Q: The target is a bacterial 4Fe-4S ferredoxin.

Target sequence: MSKSQKLQQKITKKNSRRGIVYIIKDRCKECGLCIEFCPMGVLQKSTEFNIHGYHFPIVVEKPPEKVCIACGFCTLICPEFAIYSKVMEVEQNDS

Starting minibinder: QNAIREQIFANLREKKIGPGSYSESFIEKTKRKYRELFKKKGINLKDFGYEDMEKMMEIFSDELIEKIYEQILDIEDSNERMEKHLELLLNQ

Structure prediction before any mutation:
């Protein structure tokens, strides 16, 4: 890894907040709010349809910069509550 | 934090989605209002950094998610639900 990549990993690890995104595909009505307003830019429109004919969001991460931080905003803005995030359990590695 | 989110998610897995769809014009209006909200709160989505993350999580807390969930679940019409949802957020 380059020096820049090592520094970026340290900054991400120092912040210690990572998340996992869950999508309830068949609740999604393709409003696009979660995709546009994801601050980390990890959501994009799928090329597939759910059972109601809507393109649901999918997660595409590009570590270390573009990763979910479980900010919760996608859950907050989704009027169908089709998406949520959980904080990843990373504290168990503390001494 | 995860406990609140897990309870909301578990309840929603068992619920069928409501009727209705979102008109394109209503979606674009809603996006415009959210852009204005982030600007007012000083949250920079284009160059999102640690300070923006702290602001977002303080303003848009899990407690707010729970309050909104409780107030909009009974609204069956999708456009009415999105409008109420946005109203609740804008009053923060």
């Amino acid at each position: 890894m380059s020096k820049s990549q090592k520094l970026q990993q340290k900054i991400t690890k120092k912040n210690s907040r990572r998340g996992i995104v869950y999508i309830i595909k068949d609740r999604c009505k393709e409003c696009g709010l979660c995709i546009e307003f994801c601050p980390m830019g990890v959501l994009q429109k799928s090329t597939e349809f759910n059972i109601h004919g809507y393109h649901f969001p999918i997660v595409v991460e590009k570590p270390p910069e573009k990763v979910c931080i479980a900010c919760g905003f996608c859950t907050l803005i989704c009027p169908e509550f089709a998406i949520y995030s959980k904080v990843m359990e990373v504290e168990q590695n503390d001494s | 934090q995860n406990a609140i989110r897990e309870q909301i998610f578990a309840n929603l897995r068992e619920k069928k989605i409501g009727p209705g769809s979102y008109s394109e014009s209503f979606i674009e209006k809603t996006k415009r209002k959210y852009r204005e909200l982030f600007k007012k709160k000083g949250i920079n989505l284009k160059d999102f950094g640690y300070e923006d993350m702290e602001k977002m999580m303080e303003i848009f807390s899990d407690e707010l998610i729970e309050k909104i969930y409780e107030q909009i679940l009974d609204i069956e019409d999708s456009n009415e639900r999105m409008e109420k949802h946005l109203e609740l957020l804008l009053n923060q």

All structures and binding outcomes discussed here are computed predictions, not measurements.

The first design carries P19S and L45H. Binder Pro19 makes a backbone hydrogen bond to target Lys29, and Leu45, in another loop, rests on target Phe37 and Pro39. Is the pair beneficial, detrimental or neutral?

A: Neutral, by prediction, so the starting design remains the incumbent. Ser19 only grazes target Lys29, and His45 keeps Phe37 but loses Pro39. The lost contacts seem dispensable.

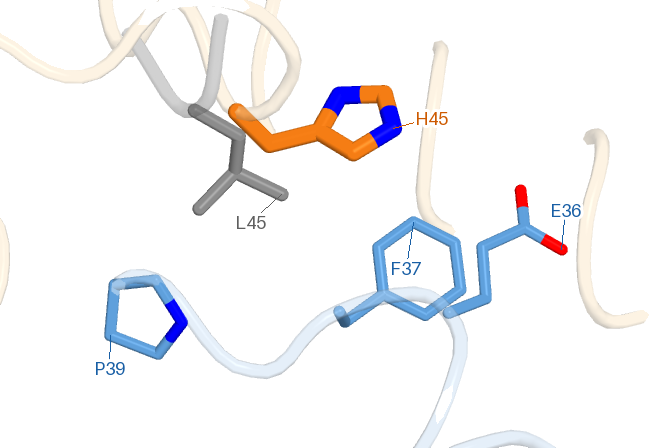
L45H beside target Glu36, Phe37 and Pro39, with the old side chain gray, the new one orange and target residues blue. Throughout, dashed lines are the polar contacts of just the one model drawn; the discussion ignores those that don't recur across predictions.

Q: Binder Gln1 hydrogen-bonds to target Arg17, and Lys15 bonds through its backbone to target Arg27. Is my colleague right that Q1E with K15D binds more poorly?

A: No, predicted binding is comparable, and the incumbent stays. Glu1 lets go of target Arg17 despite their opposite charges. Asp15 keeps the backbone bond, which presumably needs no particular side chain.

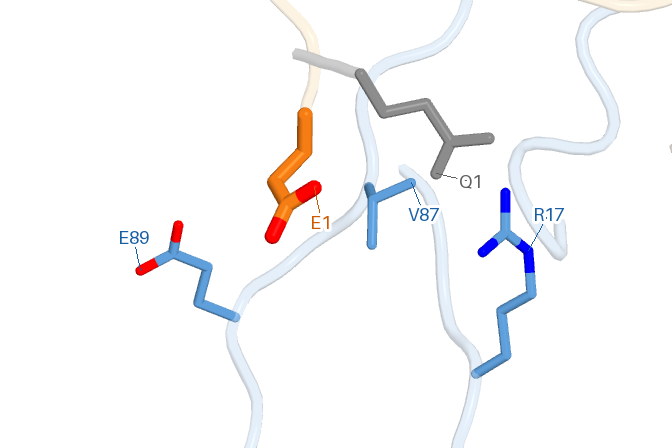
Q1E with target Arg17, Val87 and Glu89.

Q: Binder Leu12, in helix 1, touches target Phe81, while Tyr50, in helix 3, touches target Asn15. Do L12F and Y50E weaken or strengthen the grip?

A: Neither; the modelled grip is essentially unchanged, and both are dropped. Phe12 additionally reaches target Arg27, and Glu50 forms a salt bridge with target Lys10. Losses elsewhere, at target Met40 and Cys71, may offset these gains.

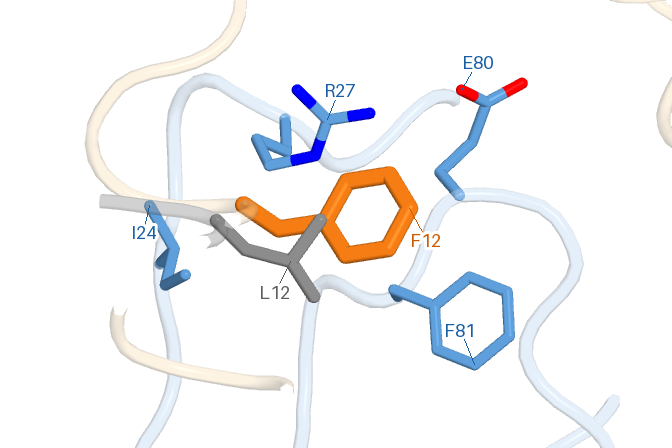
L12F with target Ile24, Arg27, Glu80 and Phe81.

Q: Now L12F comes with F38W and F48N. Binder Phe38 lies against target Phe37 and Phe73, and Phe48 against target Pro39 and Met40. True or false: this design binds less tightly.

A: False; computed binding is roughly equal, leaving the incumbent in place. Phe12 again adds target Arg27, and Trp38 keeps its aromatic neighbours. Asn48 loses contact, but binder Met53 takes up target Pro39 and Met40, perhaps compensating.

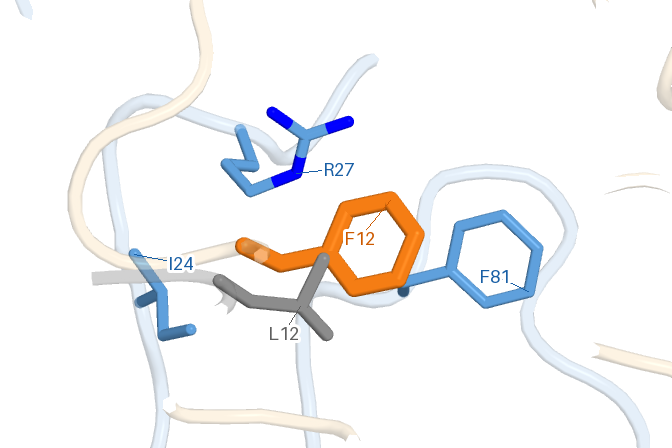
L12F with target Ile24, Arg27 and Phe81.

Q: Binder Met57, in helix 3, meets target Arg17 and Cys71, while Ile68, in helix 4, brushes target Leu76. Should M57I with I68D be avoided?

A: No, the pair boosts predicted binding and becomes the incumbent. Neither new residue holds a steady contact in this model. Binder Arg13 gains target Arg27 and Phe81, and Phe9 gains target Leu76, while binder Asn2 loses its contacts. These scattered changes do not clearly explain the improvement.

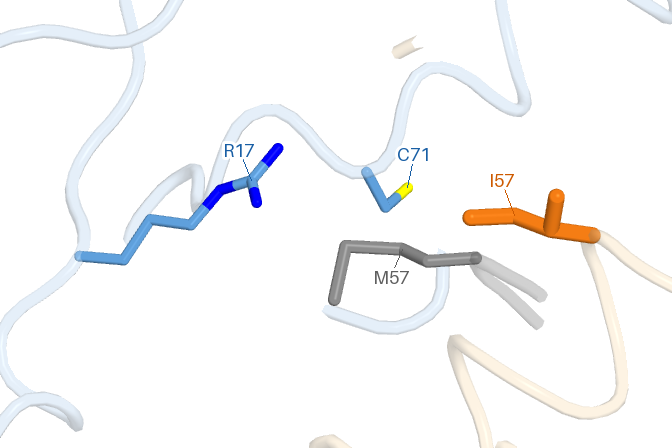
M57I with target Arg17 and Cys71.

Q: Binder Phe26 has no stable target contact. His85, in helix 5, hydrogen-bonds to the backbone of target Leu76 and touches Pro79 and Phe81. Do F26M and H85Q improve affinity?

A: Yes, predicted affinity improves, and both are carried forward. Gln85 bonds to the backbone of target Leu76 and Cys78 and sits against Ile77 and Pro79. Its amide can both donate and accept hydrogen bonds, which plausibly suits this loop. Met26 stays off the target, though it could contribute indirectly.

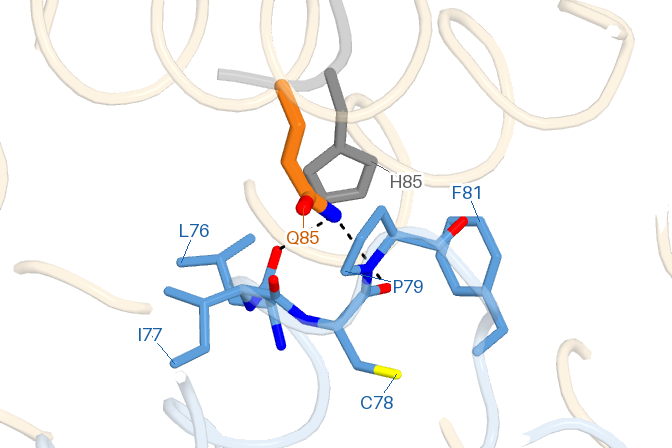
H85Q with target Leu76, Ile77, Cys78, Pro79 and Phe81.

Q: Binder loop residue Tyr22 nestles among target Lys29, Cys31, Pro79 and Glu80, hydrogen-bonding to Glu80. Binder Leu89 touches target Leu76 and Ile77. Which label fits Y22W with L89W: beneficial, detrimental or neutral?

A: Detrimental in the prediction, so neither is kept. Trp22 retains the packing but loses the hydrogen bond. Trp89 bonds to the backbone of target Leu76 but leaves Ile77. The missing tyrosine hydroxyl or the added bulk could be responsible.

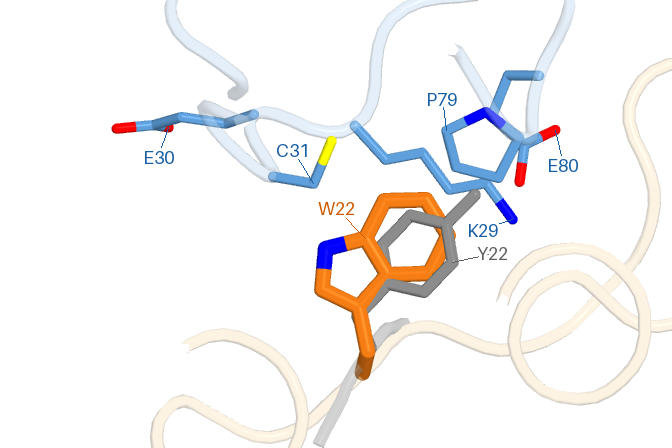
Y22W with target Lys29, Cys31, Pro79 and Glu80.

Q: Binder Met56 sits among target Pro39, Cys71 and Phe73, and Ile57 now touches target Arg17. Does M56Y with I57K bind more poorly, as my colleague thinks?

A: No, binding is expected to be comparable, and the incumbent stands. Neither Tyr56 nor Lys57 engages the target steadily. Binder Met53 picks up target Cys71, which may cushion the loss.

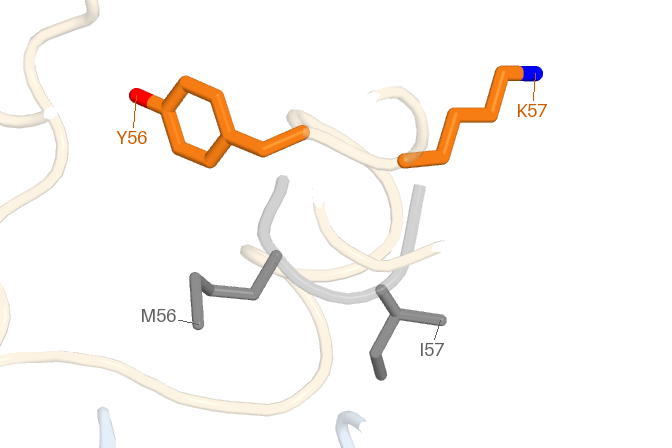
M56Y and I57K, with the old binder laid onto the new pose and no target residue near enough to draw.

Q: Binder Glu6 forms a salt bridge with target Lys86. Tyr50 now lies along target Lys10 and Lys14, bonding to the Lys10 backbone. Do E6I and Y50W weaken or strengthen the grip?

A: They weaken the modelled grip and are discarded. Ile6 touches target Tyr84 and Lys86 but cannot pair charges, and Trp50 hardly reaches target Lys10. Losing either polar interaction might account for it.

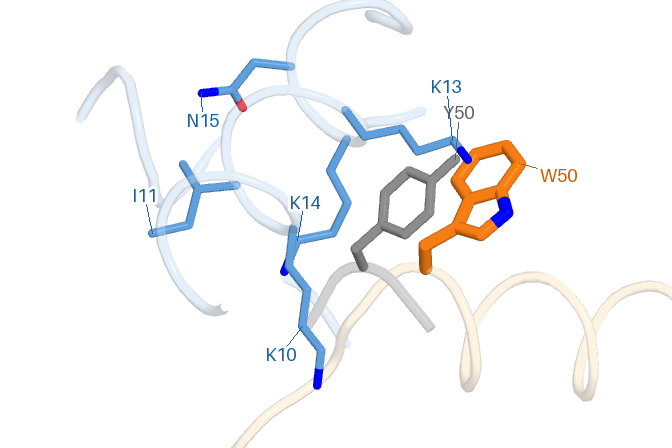
Y50W with target Lys10, Lys14 and Asn15.

Q: Binder Phe9, in helix 1, contacts target Ile24, Thr75, Phe81, Ile83 and Tyr84, while Tyr22 still bonds to target Glu80. True or false: F9V with Y22H binds less tightly.

A: True, according to the prediction, so the incumbent holds. Val9 reaches only target Tyr84. His22 preserves the hydrogen bond but loses target Lys29. The smaller side chains probably cover less surface, though their effects cannot be separated.

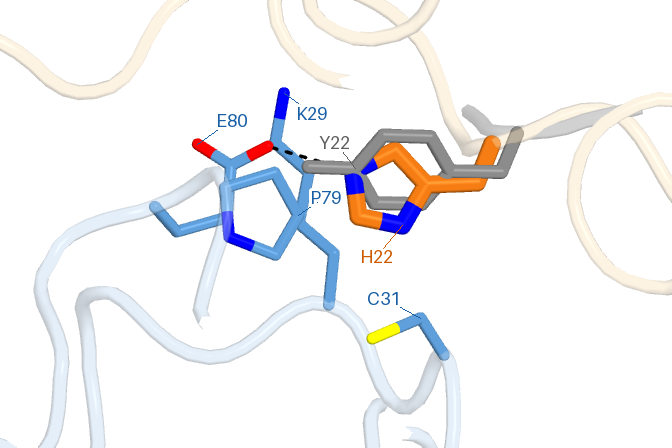
Y22H with target Lys29, Cys31, Pro79 and Glu80.

Q: Binder Tyr34 lies on target Leu33, Phe37 and Ile77, Phe60 on target Phe73 and Leu76, and Gln85 bonds to the target backbone. Should the combination of Y34F, F60L and Q85A be avoided?

A: Yes, predicted binding drops sharply, and it is set aside. Phe34 and Leu60 keep their neighbours, but Ala85 loses contact, and the salt bridge from binder Glu6 disappears. Alanine's inability to make side-chain hydrogen bonds is a plausible cause, without clearing the other mutations.

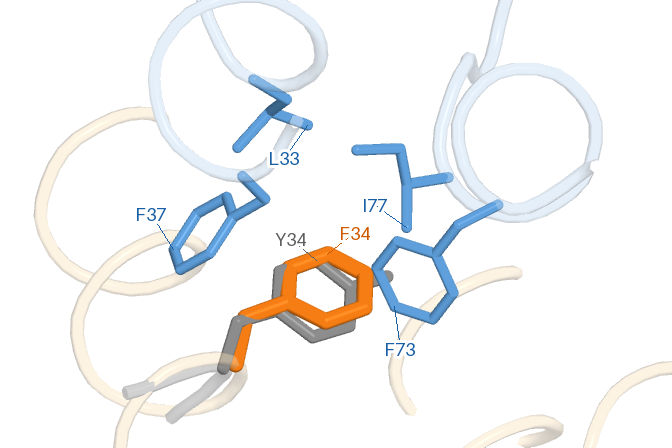
Y34F with target Leu33, Phe37, Phe73 and Ile77.

Q: Binder Lys15 has its backbone bond to target Arg27, Ser21 skims target Tyr54, and Met56 touches target Pro39, Cys71 and Phe73. Do K15M, S21R and M56A improve affinity?

A: No, computed affinity drops, and none is kept. Met15 retains the bond and Arg21 leans on target Tyr54, while Ala56 reaches only target Phe73. Lost packing could matter, but Tyr56 gives up more without penalty, so the contacts leave the cause uncertain.

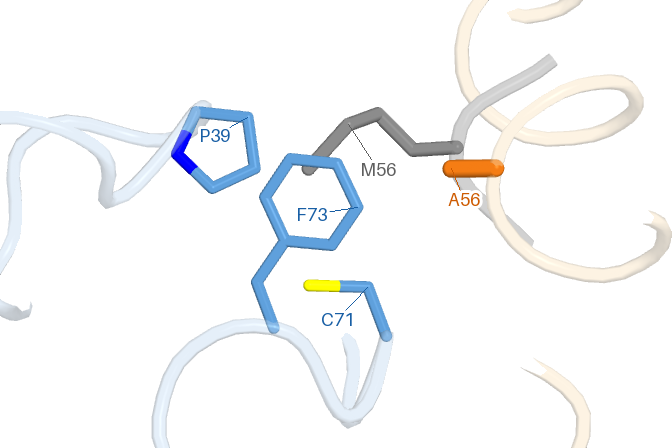
M56A with target Pro39, Cys71 and Phe73.

Q: Binder Phe9 occupies the patch around target Ile24 and Tyr84, Pro19 bonds to target Lys29, and Ile65 touches target Thr75 and Leu76. Are F9M, P19Y and I65L together beneficial, detrimental or neutral?

A: Neutral, as modelled; the incumbent is unchanged. Met9 keeps target Phe81 and Tyr84, Tyr19 only brushes target Lys29, and Leu65 disengages. New hydrogen bonds, from binder Gly18 to target Glu80 and binder Tyr69 to target Thr75, may balance the losses.

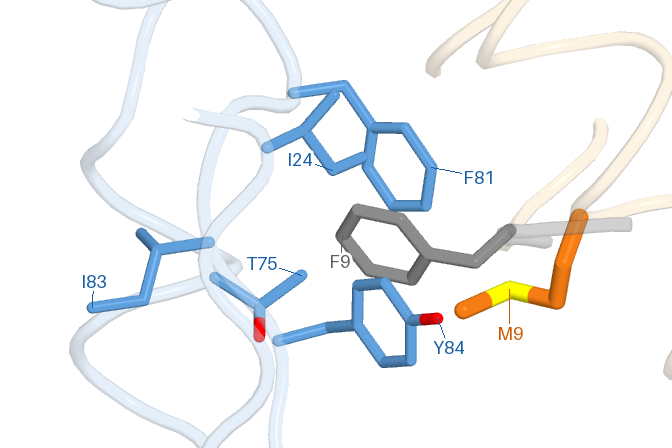
F9M with target Ile24, Thr75, Phe81, Ile83 and Tyr84.

Q: Binder Arg5 hydrogen-bonds to target Ala70 and Ser85 but sits near the likewise positive Arg17. Binder Lys16 grazes target Arg27. My colleague thinks R5V with K16D binds more poorly. Is that so?

A: No, predicted binding is similar, and the incumbent stays. Val5 rests on target Tyr84, and Asp16 remains peripheral. Relief of charge repulsion, plus the new packing, may repay the lost hydrogen bonds.

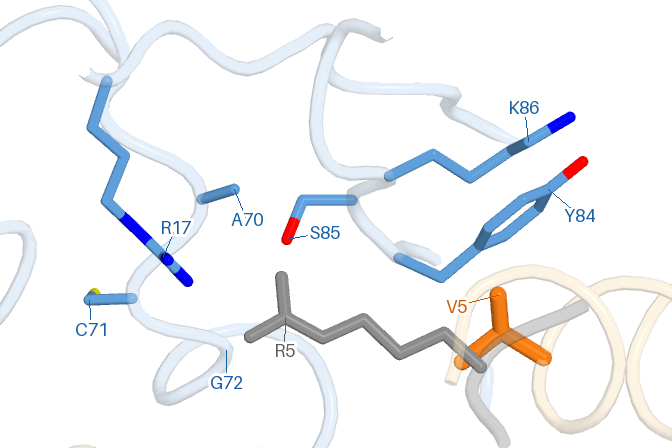
R5V with target Arg17, Ala70, Tyr84 and Ser85.

Q: Binder Lys16 scarcely meets target Arg27, while Gln85 bonds to the backbone of target Leu76 and Cys78. Do K16L and Q85R weaken or strengthen the grip?

A: They weaken the predicted grip and are dropped. Leu16 stays marginal. Arg85 keeps those bonds and adds target Ile77, yet binder Glu6 loses its salt bridge and Phe9 leaves target Ile24 and Tyr84. The longer, charged side chain may disturb how helix 1 sits.

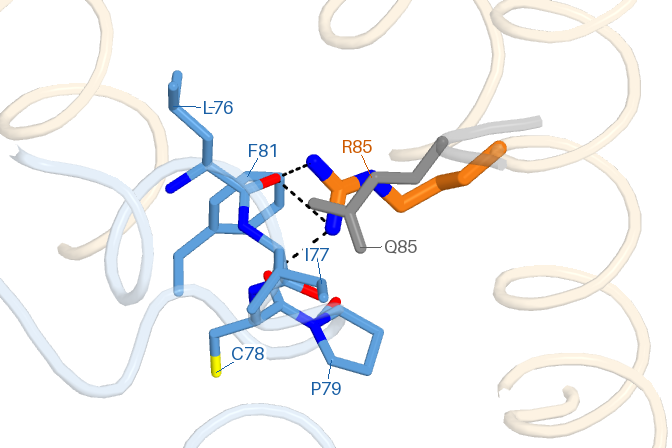
Q85R with target Leu76, Ile77, Cys78, Pro79 and Phe81.

Q: Binder Arg5 and Gln85 both bond to the target backbone, and Tyr34 covers target Leu33, Phe37 and Ile77. True or false: the design with R5I, Y34F and Q85F binds less tightly.

A: True, far less tightly by prediction, so it is rejected. Ile5 touches target Tyr84, Phe34 loses target Leu33, and Phe85 keeps its packing without the hydrogen bonds. This again suggests that Gln85 matters, but Y34F accompanies both Q85A and Q85F and could share the blame.

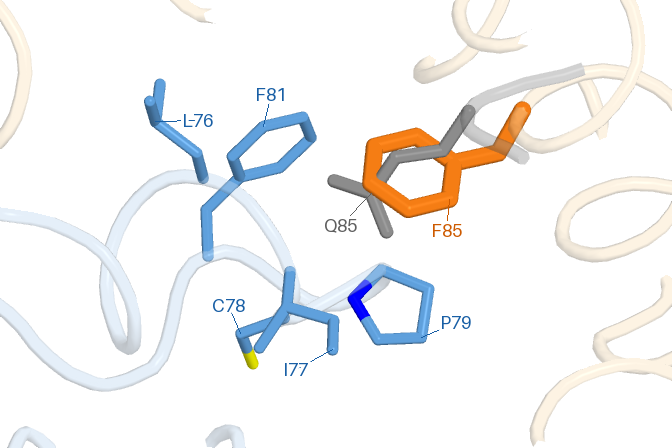
Q85F with target Leu76, Ile77, Cys78, Pro79 and Phe81.

Q: Binder Phe38 meets target Phe37 and Phe73. Binder Arg81, though near target Lys29, forms a salt bridge with Glu80 and bonds to the Pro79 backbone. Should F38L with R81E be avoided?

A: Yes, predicted binding falls steeply, and the incumbent remains. The binder cannot be placed reliably, so its new contacts are unknown. Glu81 might repel target Glu80, and Leu38 might loosen the aromatic cluster.

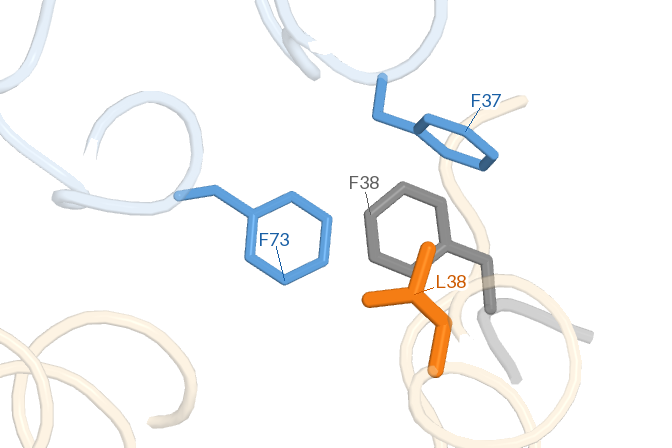
F38L with target Phe37 and Phe73.

Q: Binder Glu24 has no lasting target contact, Met56 touches target Pro39, Cys71 and Phe73, and Asp68 now touches target Leu76 and Phe81. Do E24K, M56F and D68I improve affinity?

A: Yes, predicted affinity improves, making this the incumbent. Phe56 keeps the same partners, the restored Ile68 lies on target Leu76, and Lys24 stays clear. A rigid ring and an uncharged side chain may suit these hydrophobic surfaces, but no mutation is isolated, and the reverse change, I68D, also belongs to an improved design.

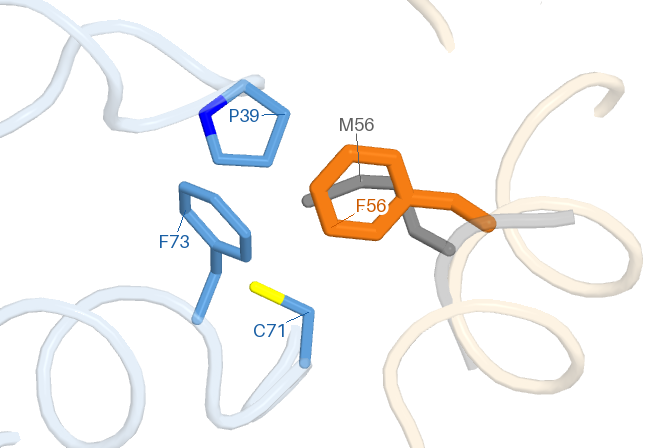
M56F with target Pro39, Cys71 and Phe73.

Q: Binder loop residue Phe60 covers target Phe73 and Leu76, and Ile65, in helix 4, touches target Gly72, Thr75 and Leu76. Is F60L with I65L beneficial, detrimental or neutral?

A: Strongly detrimental in the prediction, so neither is adopted. Leu60 keeps its partners, but Leu65 disengages, the binder shifts, and its Asn2 loses target Lys86 and Val87. I65L also appears in a neutral design and F60L in another steep drop, which points tentatively to the missing ring at position 60.

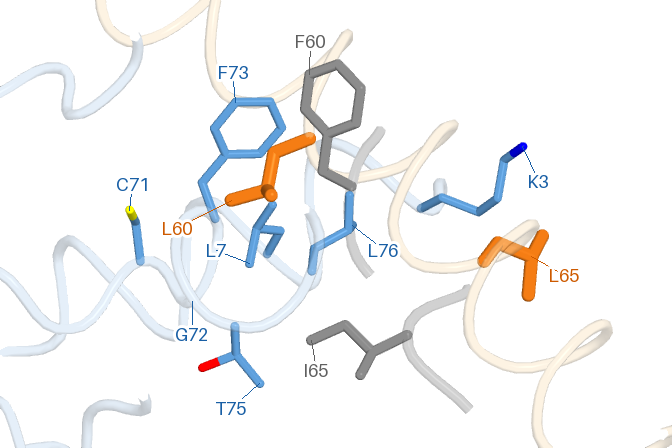
F60L and I65L with target residues including Gly72, Phe73, Thr75 and Leu76.

Q: Which design is best overall?

A: The one carrying E24K, F26M, M56F, M57I and H85Q, with position 68 back to isoleucine. It is predicted to bind far better than the start, with a confidently modelled interface.

Final sequence: QNAIREQIFANLREKKIGPGSYSKSMIEKTKRKYRELFKKKGINLKDFGYEDMEKFIEIFSDELIEKIYEQILDIEDSNERMEKQLELLLNQ

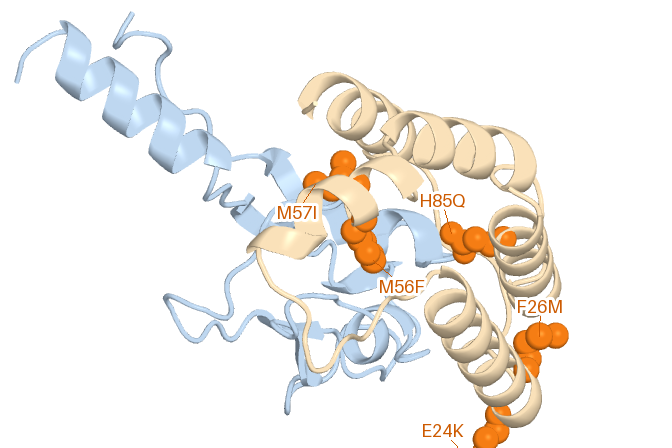
The whole final complex, with the target pale blue, the binder pale orange and side chains that differ from the start as orange spheres.

Q: What does this target want from a binder?

A: The predictions favor aromatic and hydrophobic cover over target Phe37, Pro39, Phe73 and Leu76, supplied by binder Tyr34, Phe38, Phe56 and Phe60. They also favor a sizeable nonpolar residue at binder position 9, facing target Tyr84.

Along the target loop from Leu76 to Glu80, they favor well-fitted polar groups: binder Gln85 for the backbone, and binder Tyr22 and Arg81 for the glutamate. Binder Glu6, opposite target Lys86, also seems worth keeping. Binder positions 1, 19, 45 and 48 tolerate the replacements tried.

The predictions disfavor designs with alanine, phenylalanine or arginine at binder position 85, leucine at 60, phenylalanine at 34, tryptophan or histidine at 22, or charge reversal at 81. Every mutation comes with others, so each preference remains an inference.